The starting design is a 125-residue nanobody (VHH) that sits against the GTP-dependent dephospho-CoA kinase of Sulfolobus acidocaldarius, mainly through its CDR2 and CDR3 loops. All structures and binding effects described here are computed, not measured.

Target sequence: MPRSLRAELSKPYGVLFINENKLKQFLINKSNSRLITVGDVVTQTILKFHIKPFLAIVDGKTKRKLVKENFGQFEYIKVKNEPGLIRLSTIREIKDILVHNENDKILMVDGEEDLLVIPVVIYGNFGDIIIYGQPNAGVVVTLNNDFLKRRVLEIFKKFQVTSC

Starting binder sequence: EVQLLESGGGEVQPGGSLRLSCAASGFTFSKNAMSWYRQAPGKQREWVSTIWSGGFAVYAESVKGRFTISRDNAKNTLYLQMSSLRAEDTAVYYCAKLEEVRRKGFWILTPPDYWGQGTLVTVKP

Backbone model:
């Protein structure tokens, strides 16, 4: 992944929340929209609000904090995503969940999950709430829209397809 | 009639362990989220842990790694396994029942609608 692309991906593309109470109130007021979390810390934060997201994407390194092994209402789906890449089979899985409205999923990523915000934006619906962590800054909340999709698609085009 | 009856409290030394139980009746236990709360003398009641109907558990930061919430739907019983107990864990522990509500976009839990009478846990200084 090019270095300029890493810098671009580090910028917040939404509202940055530091105060957890303000974040909780925002989410409760938006309960008609699908909620997607990317990252273990943000997912744990949402669950502590007594909210279960539509889709949680986590790296599995903190699974004791997030999920019991017998998941009741959540379906656990394991995928792979190599650091610095976006694996095509994992993109397909995210697309299937979002396009077919397959709620109550936990996507457990063997590898690095932070770049998976890209397919979440591209294949998500207008108005989906997407929550991810910003390093050393807090939690970024964005409402998916056509402007964000276009910008994220331009970032995605800079990824090179490698080896089949 | 919804009833929640806590038990298992007592005195323990620092570093010790206790297991709290909450016997539930008067509702479909398996369809409800359940929580533990605690109230230390002179302080506000604070959230400890919640377990969703499907067994998914979350914890307050102060107890994470030391406490384990669990449920036995066949016995209509909620549990809290406490270990590595500290003086600041001294409190009356309450069992609470919460409703799981599907919103259009995600699930939420209502605030607790029923509470038990509490069981006292004392960790000696």
């Amino acid at each position: 992944m090019p270095r300029s692309l890493r810098a671009e991906l580090s910028k917040p593309y939404g509202v940055l929340f530091i105060n957890e109470n303000k974040l909780k109130q925002f989410l409760i007021n938006k309960s008609n929209s699908r909620l997607i979390t990317v990252g273990d810390v943000v997912t744990q934060t949402i669950l502590k609000f007594h909210i279960k997201p539509f889709l949680a994407i986590v790296d599995g390194k903190t699974k004791r904090k997030l999920v019991k092994e017998n998941f009741g209402q959540f379906e656990y789906i394991k995928v792979k995503n190599e650091p610095g890449l976006i694996r095509l089979s994992t993109i397909r899985e995210i697309k299937d969940i979002l396009v077919h409205n397959e709620n109550d999923k936990i996507l457990m990523v063997d590898g690095e999950e932070d770049l998976l915000v890209i397919p979440v934006v591209i294949y998500g619906n207008f108005g989906d709430i997407i929550i991810y962590g910003q390093p050393n800054a807090g939690v970024v909340v964005t409402l998916n829209n056509d402007f964000l999709k276009r910008r994220v698609l331009e970032i995605f085009k800079k990824f090179q397809v490698t080896s089949c | 009639e919804v009833q929640l009856l806590e038990s298992g409290g007592g005195e323990v030394q620092p570093g010790g362990s206790l297991r709290l139980s909450c016997a539930a009746s008067g509702f479909t236990f398996s369809k409800n989220a359940m929580s533990w709360y605690r109230q230390a003398p002179g302080k506000q009641r604070e959230w400890v842990s919640t377990i969703w109907s499907g067994g998914f558990a979350v914890y307050a930061e102060s107890v994470k790694g030391r406490f384990t919430i669990s449920r036995d739907n066949a016995k209509n019983t909620l549990y809290l396994q406490m270990s590595s107990l500290r003086a600041e864990d001294t409190a009356v522990y309450y069992c609470a029942k919460l409703e799981e509500v599907r919103r259009k976009g995600f699930w939420i839990l209502t605030p607790p609608d029923y509470w038990g009478q509490g069981t006292l846990v004392t960790v000696k200084p």

Residues are numbered sequentially along each chain, not by an antibody scheme. In CDR3, binder Gly105, Trp107 and Leu109 form backbone-to-backbone hydrogen bonds with target Ser31, Lys52 and His50, respectively, while binder Phe106 rests on a patch that includes target Leu35 and Ile51. In CDR2, binder Thr50 hydrogen-bonds to target His50, binder Trp52 lies across target His50, Ile51 and Lys52, and binder Phe56 and Val58 cover target Leu47. From the framework, binder Glu61 forms a salt bridge with target Lys48. Each round makes its replacements in the running best binder, initially this design.

In round 1, swapping in Lys104Pro in CDR3 is predicted to give a stronger binder. Both the lysine and the proline lie against target Asn32, so the contacts do not explain the gain. Proline restricts backbone rotation and may help hold the loop in its bound shape. The replacement is carried forward.

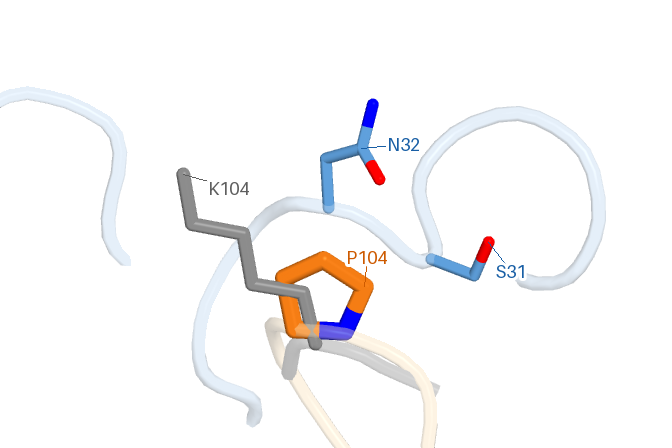
Lys104Pro beside target Ser31 and Asn32, with the old side chain in gray, the new one in orange and target residues in blue. Throughout, dashed lines are the polar contacts of just the one model drawn; a bond that most other predictions lack is treated as absent in the text.

With Gly105Gln in round 2, predicted binding weakens sharply. The glycine's backbone hydrogen bond to target Ser31 is lost, and the glutamine lies against target Asn32, Ser33 and Arg34 instead. Nearby, binder Arg103 also loses its hydrogen bond to that serine. A side chain here probably keeps this part of CDR3 from seating closely. Gly105 is retained.

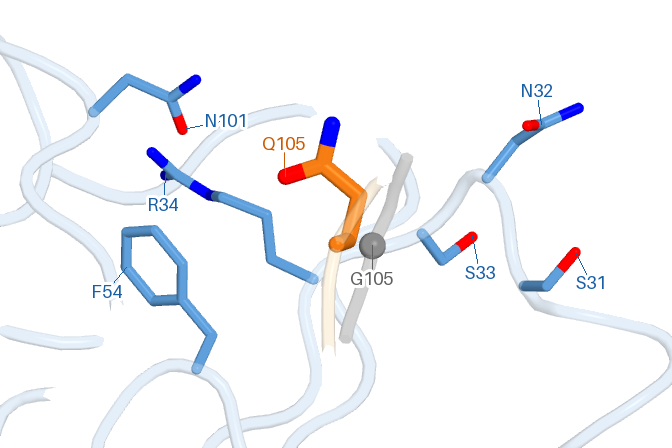
Gly105Gln among target residues including Ser31, Asn32, Ser33 and Arg34.

For the binder carrying Leu109His in round 3, modelled association is strongly disfavored relative to the running best. This CDR3 leucine both rests on target His50 and pairs with its backbone. The variant has no reliably predicted placement, so its contacts cannot be described, but a polar ring may be a poor substitute for the leucine's nonpolar surface. The running best is unchanged.

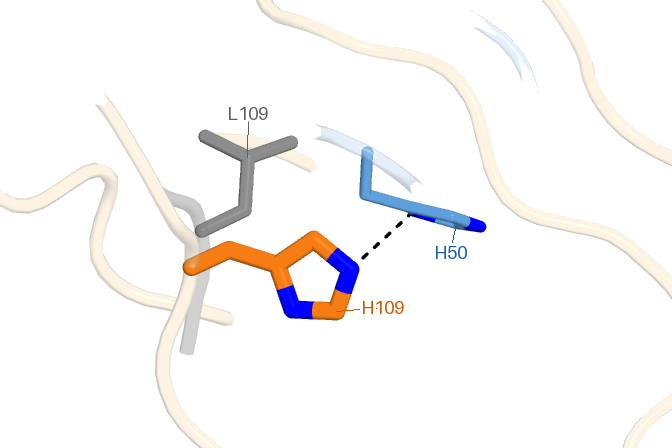
Leu109His next to target His50.

In round 4, swapping in Trp52Asp and Val58Tyr in CDR2 together with Glu100Gln in CDR3 is expected to leave a far weaker binder. In the running best, the tryptophan spans target His50 to Lys52, the valine touches target Leu47 and Lys48, and the glutamate hydrogen-bonds to target Gln73. How the variant would sit is uncertain. Trading a broad aromatic surface for a small charged group is a plausible cause, but the three effects cannot be separated. None of the replacements is kept.

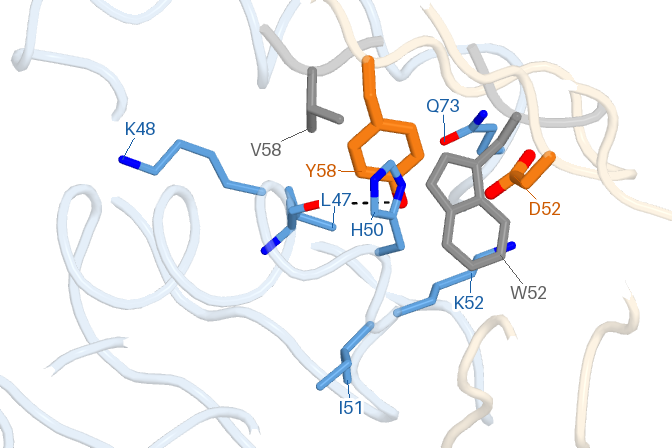
Trp52Asp and Val58Tyr with target Leu47, Lys48, His50, Ile51, Lys52 and Gln73.

With Phe56Leu and Ala57Lys in CDR2 and Thr110Ser in CDR3, computed binding improves in round 5. The phenylalanine touches target Leu47 and Phe71, whereas the leucine meets target Lys52 and Phe71. Unlike the alanine, which has no stable partner, the lysine lies against target Asn70 and pairs with its backbone. Binder position 110 makes no lasting contact in either form. Elsewhere, binder Ile108 settles onto target Ile28 and Ile51, and binder Trp107 loses a hydrogen bond to target Asp104. The gain belongs to the set, and all three are carried forward.

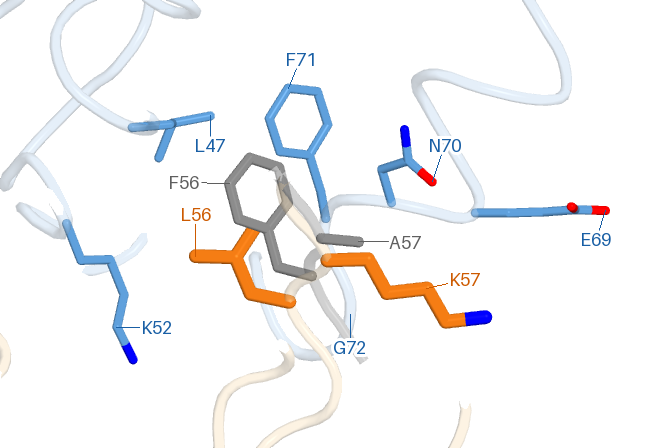
Phe56Leu and Ala57Lys with target residues including Leu47, Lys52, Asn70 and Phe71.

For the binder carrying Trp107Arg in round 6, predicted association is slightly favored over the running best. The arginine preserves this CDR3 position's backbone hydrogen bond and packing with target Lys52, and adds a salt bridge to target Asp104. Binder Gly105 also gains a backbone bond to target Leu35, and binder Phe106 reaches target Pro53. Pairing opposite charges while leaving the backbone in place probably supplies the small benefit. Arg107 joins the running best.

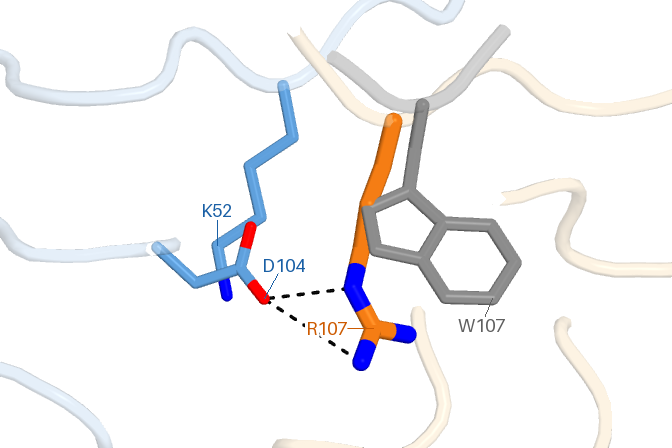
Trp107Arg with target Lys52 and Asp104.

In round 7, swapping in Ile108Tyr in CDR3 is predicted to leave an about equally good binder. Either side chain covers target Ile28 and Ile51, which suggests that this nonpolar patch accepts a ring as well as a branched chain. Other contacts shift, and binder Gly105 loses its bond to target Ser31, so loss of that bond alone is unlikely to explain round 2. Ile108 stays.

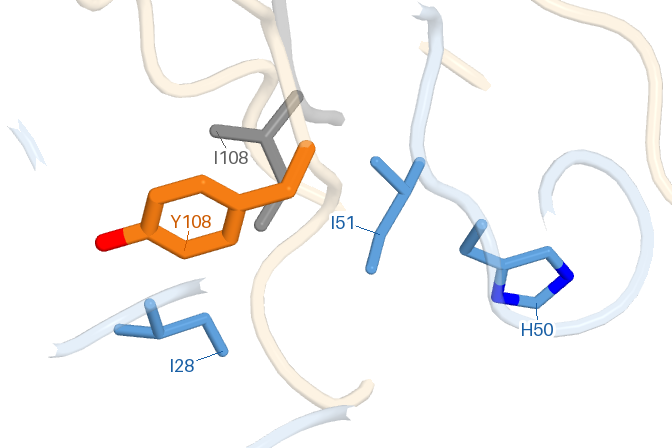
Ile108Tyr with target Ile28, His50 and Ile51.

With Leu109Lys in round 8, modelled binding weakens greatly. The leucine's close fit against target His50 gives way to a complex with no dependable geometry. As with histidine, the likely difficulty is a polar group, here a charged one, at a site suited to hydrocarbon. The replacement is dropped.

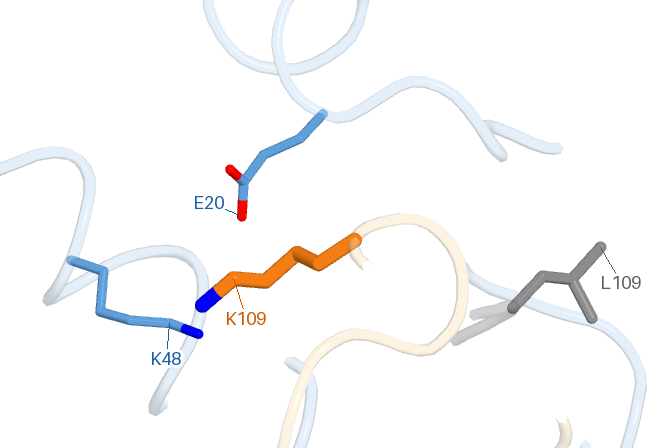
Leu109Lys with target Glu20 and Lys48, the old binder superimposed on the new pose.

For the binder carrying Lys57Gln in round 9, computed association is on par with the running best. This CDR2 position trades its contacts with target Asn70 for a backbone bond to target Leu66 and contact with target Lys68. Binder Leu56 also moves from target Leu47 and Phe71 to target Leu66. This stretch of the target appears to offer alternative contacts of similar value. Lys57 is retained.

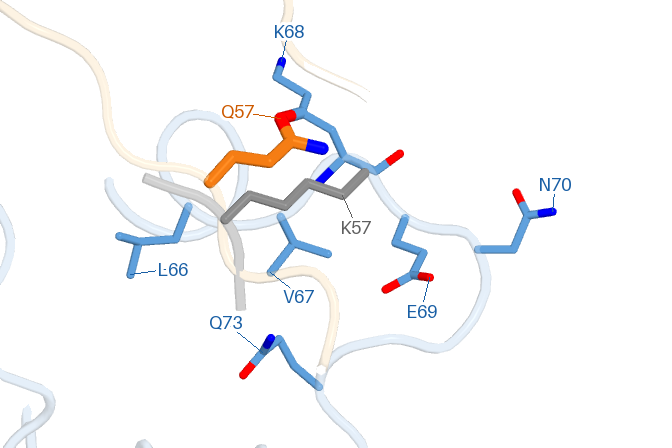
Lys57Gln beside target Leu66 through Asn70.

In round 10, swapping in Lys57Ala, Pro104Lys and Arg107Trp, all starting residues, gives a binder that the prediction rates as probably weaker. The alanine loses hold of target Asn70, while the lysine touches target Asn32 as the proline does. The tryptophan keeps the backbone bond to target Lys52 but offers target Asp104 a hydrogen bond in place of a salt bridge. The direction agrees with rounds 1 and 6, although no single reversal can be blamed. The running best stands.

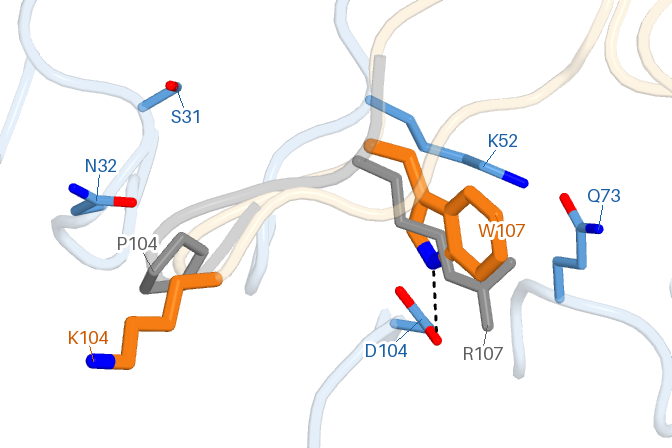
Pro104Lys and Arg107Trp with target Ser31, Asn32, Lys52, Gln73 and Asp104.

With Gly54Ile in round 11, predicted binding holds steady. This CDR2 glycine only grazes target Glu75, whereas the isoleucine lies against both that residue and target Lys52. Binder Leu56 meanwhile loses contact with target Leu47. There seems to be room for bulk, but nonpolar surface may earn little against charged partners. Gly54 stays.

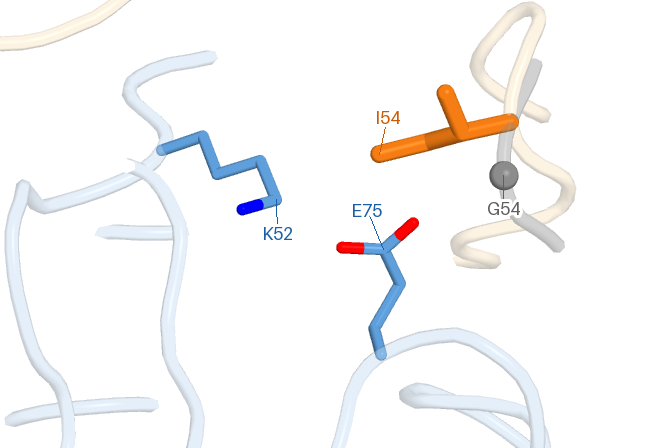
Gly54Ile with target Lys52 and Glu75.

For the binder carrying Leu56Tyr in round 12, association is expected to be about level with the running best. The tyrosine keeps this CDR2 position's contacts with target Lys52 and Phe71 and exchanges target Leu47 for target Ile106. Binder Trp52 picks up the vacated leucine, while binder Trp47 parts from target His50. These gains and losses may cancel, and Leu56 is kept.

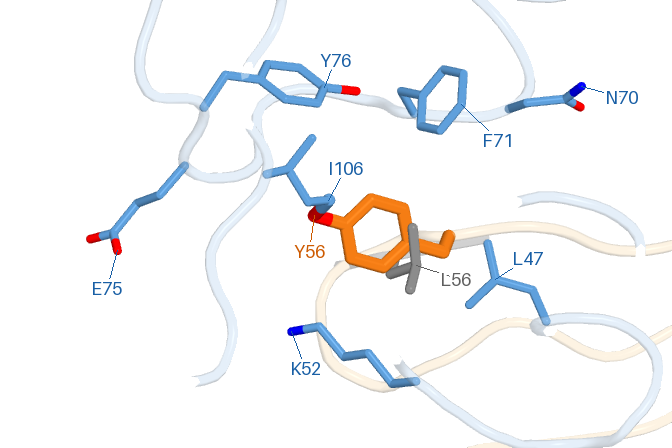
Leu56Tyr among target residues including Leu47, Lys52, Phe71 and Ile106.

In round 13, swapping in Lys57Tyr leaves a binder of much the same predicted strength. Where the lysine engages only target Asn70, the tyrosine spreads over target Lys68, Glu69, Asn70 and Gly72 and adds a hydrogen bond to the target backbone at Lys68. The wider footprint brings no evident benefit, perhaps because this largely polar surface is served as well by water. The replacement is not adopted.

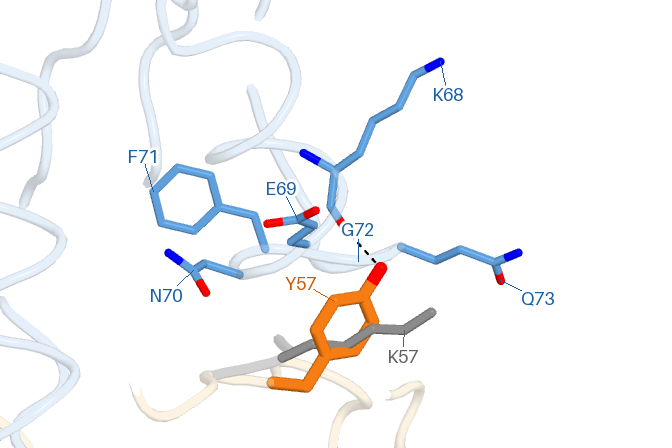
Lys57Tyr beside target Lys68 through Gln73.

With Lys57Ile, Arg103Met and Arg107Trp in round 14, computed binding weakens. The isoleucine touches target Glu69 instead of Asn70, the methionine rests on target Ser31 without the arginine's hydrogen bond, and the tryptophan gives up the salt bridge to target Asp104. Each replacement removes a positive charge and a polar contact. Round 6 suggests that binder position 107 accounts for some of the loss, but the shares are unresolved. All three are discarded.

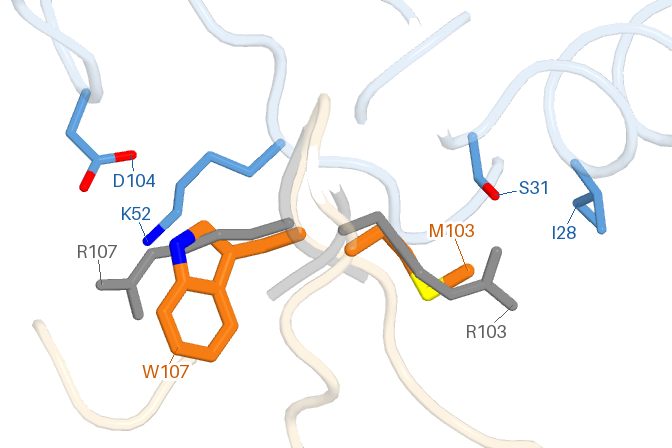
Arg103Met and Arg107Trp with target Ile28, Ser31, Lys52 and Asp104.

For the binder carrying Leu109Gln in round 15, modelled association is heavily disfavored relative to the running best. The glutamine keeps the backbone bond and packing with target His50 and even adds a hydrogen bond to it. However, binder Trp47 and Thr50 both lose their own hydrogen bonds to that histidine. A polar side chain here may disturb the arrangement around it, an inference that also fits the histidine and lysine variants. Leu109 is retained.

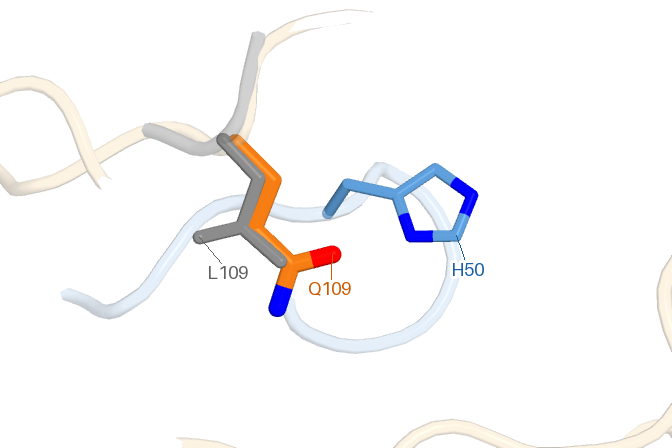
Leu109Gln next to target His50.

In round 16, swapping in Lys57Ala is predicted to leave an about equally good binder. The alanine still touches target Asn70 without the backbone hydrogen bond, and binder Tyr59 gains a hydrogen bond to that asparagine. The lysine side chain thus appears dispensable, which points to the other replacements as the likelier causes in rounds 5 and 10. The running best is unchanged.

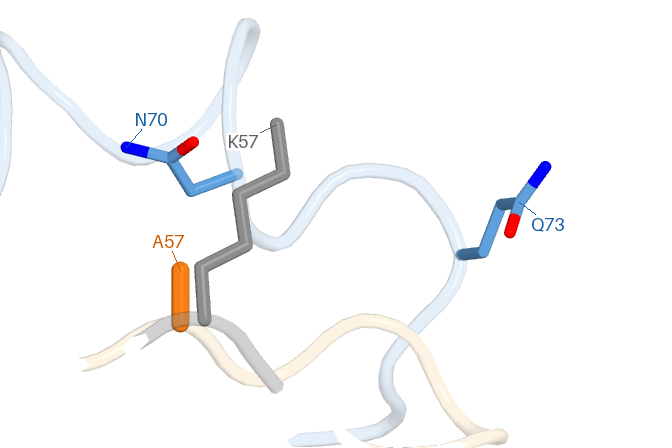
Lys57Ala with target Asn70 and Gln73.

The best design overall is the one from round 6, which carries Phe56Leu, Ala57Lys, Lys104Pro, Trp107Arg and Thr110Ser. It is predicted to bind far better than the starting design, and its interface is modelled with confidence.

Final binder sequence: EVQLLESGGGEVQPGGSLRLSCAASGFTFSKNAMSWYRQAPGKQREWVSTIWSGGLKVYAESVKGRFTISRDNAKNTLYLQMSSLRAEDTAVYYCAKLEEVRRPGFRILSPPDYWGQGTLVTVKP

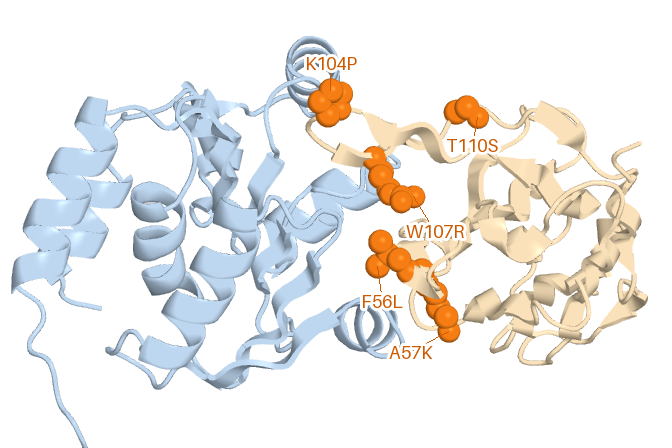
The whole final complex, with the target in pale blue, the binder in pale orange and side chains that differ from the start as orange spheres.

The predictions favor a binder whose CDR3 backbone pairs with the target's, through binder Gly105 at target Ser31 and Leu35, binder Arg107 at target Lys52, and binder Leu109 at target His50. Along this loop they favor proline over lysine at 104, glycine at 105 and, slightly, arginine over tryptophan at 107, facing target Asp104. Binder Phe106, never varied, and an isoleucine or tyrosine at 108 cover the nonpolar surface around target Ile51. Target His50 appears to be a central anchor, surrounded by binder Trp47, Thr50, Trp52 and the nonpolar Leu109.

Part of CDR2 is more permissive. Predicted binding is similar with glycine or isoleucine at binder position 54, leucine or tyrosine at 56, and lysine, glutamine, tyrosine or alanine at 57, so added contacts there are no assurance of improvement. The predictions argue against polar or charged side chains at binder position 109, against a residue as large as glutamine at 105, and against removing the positive charges at 57, 103 and 107 together. They also favor keeping binder Trp52, Val58 and Glu100, although that evidence applies only to the three as a group.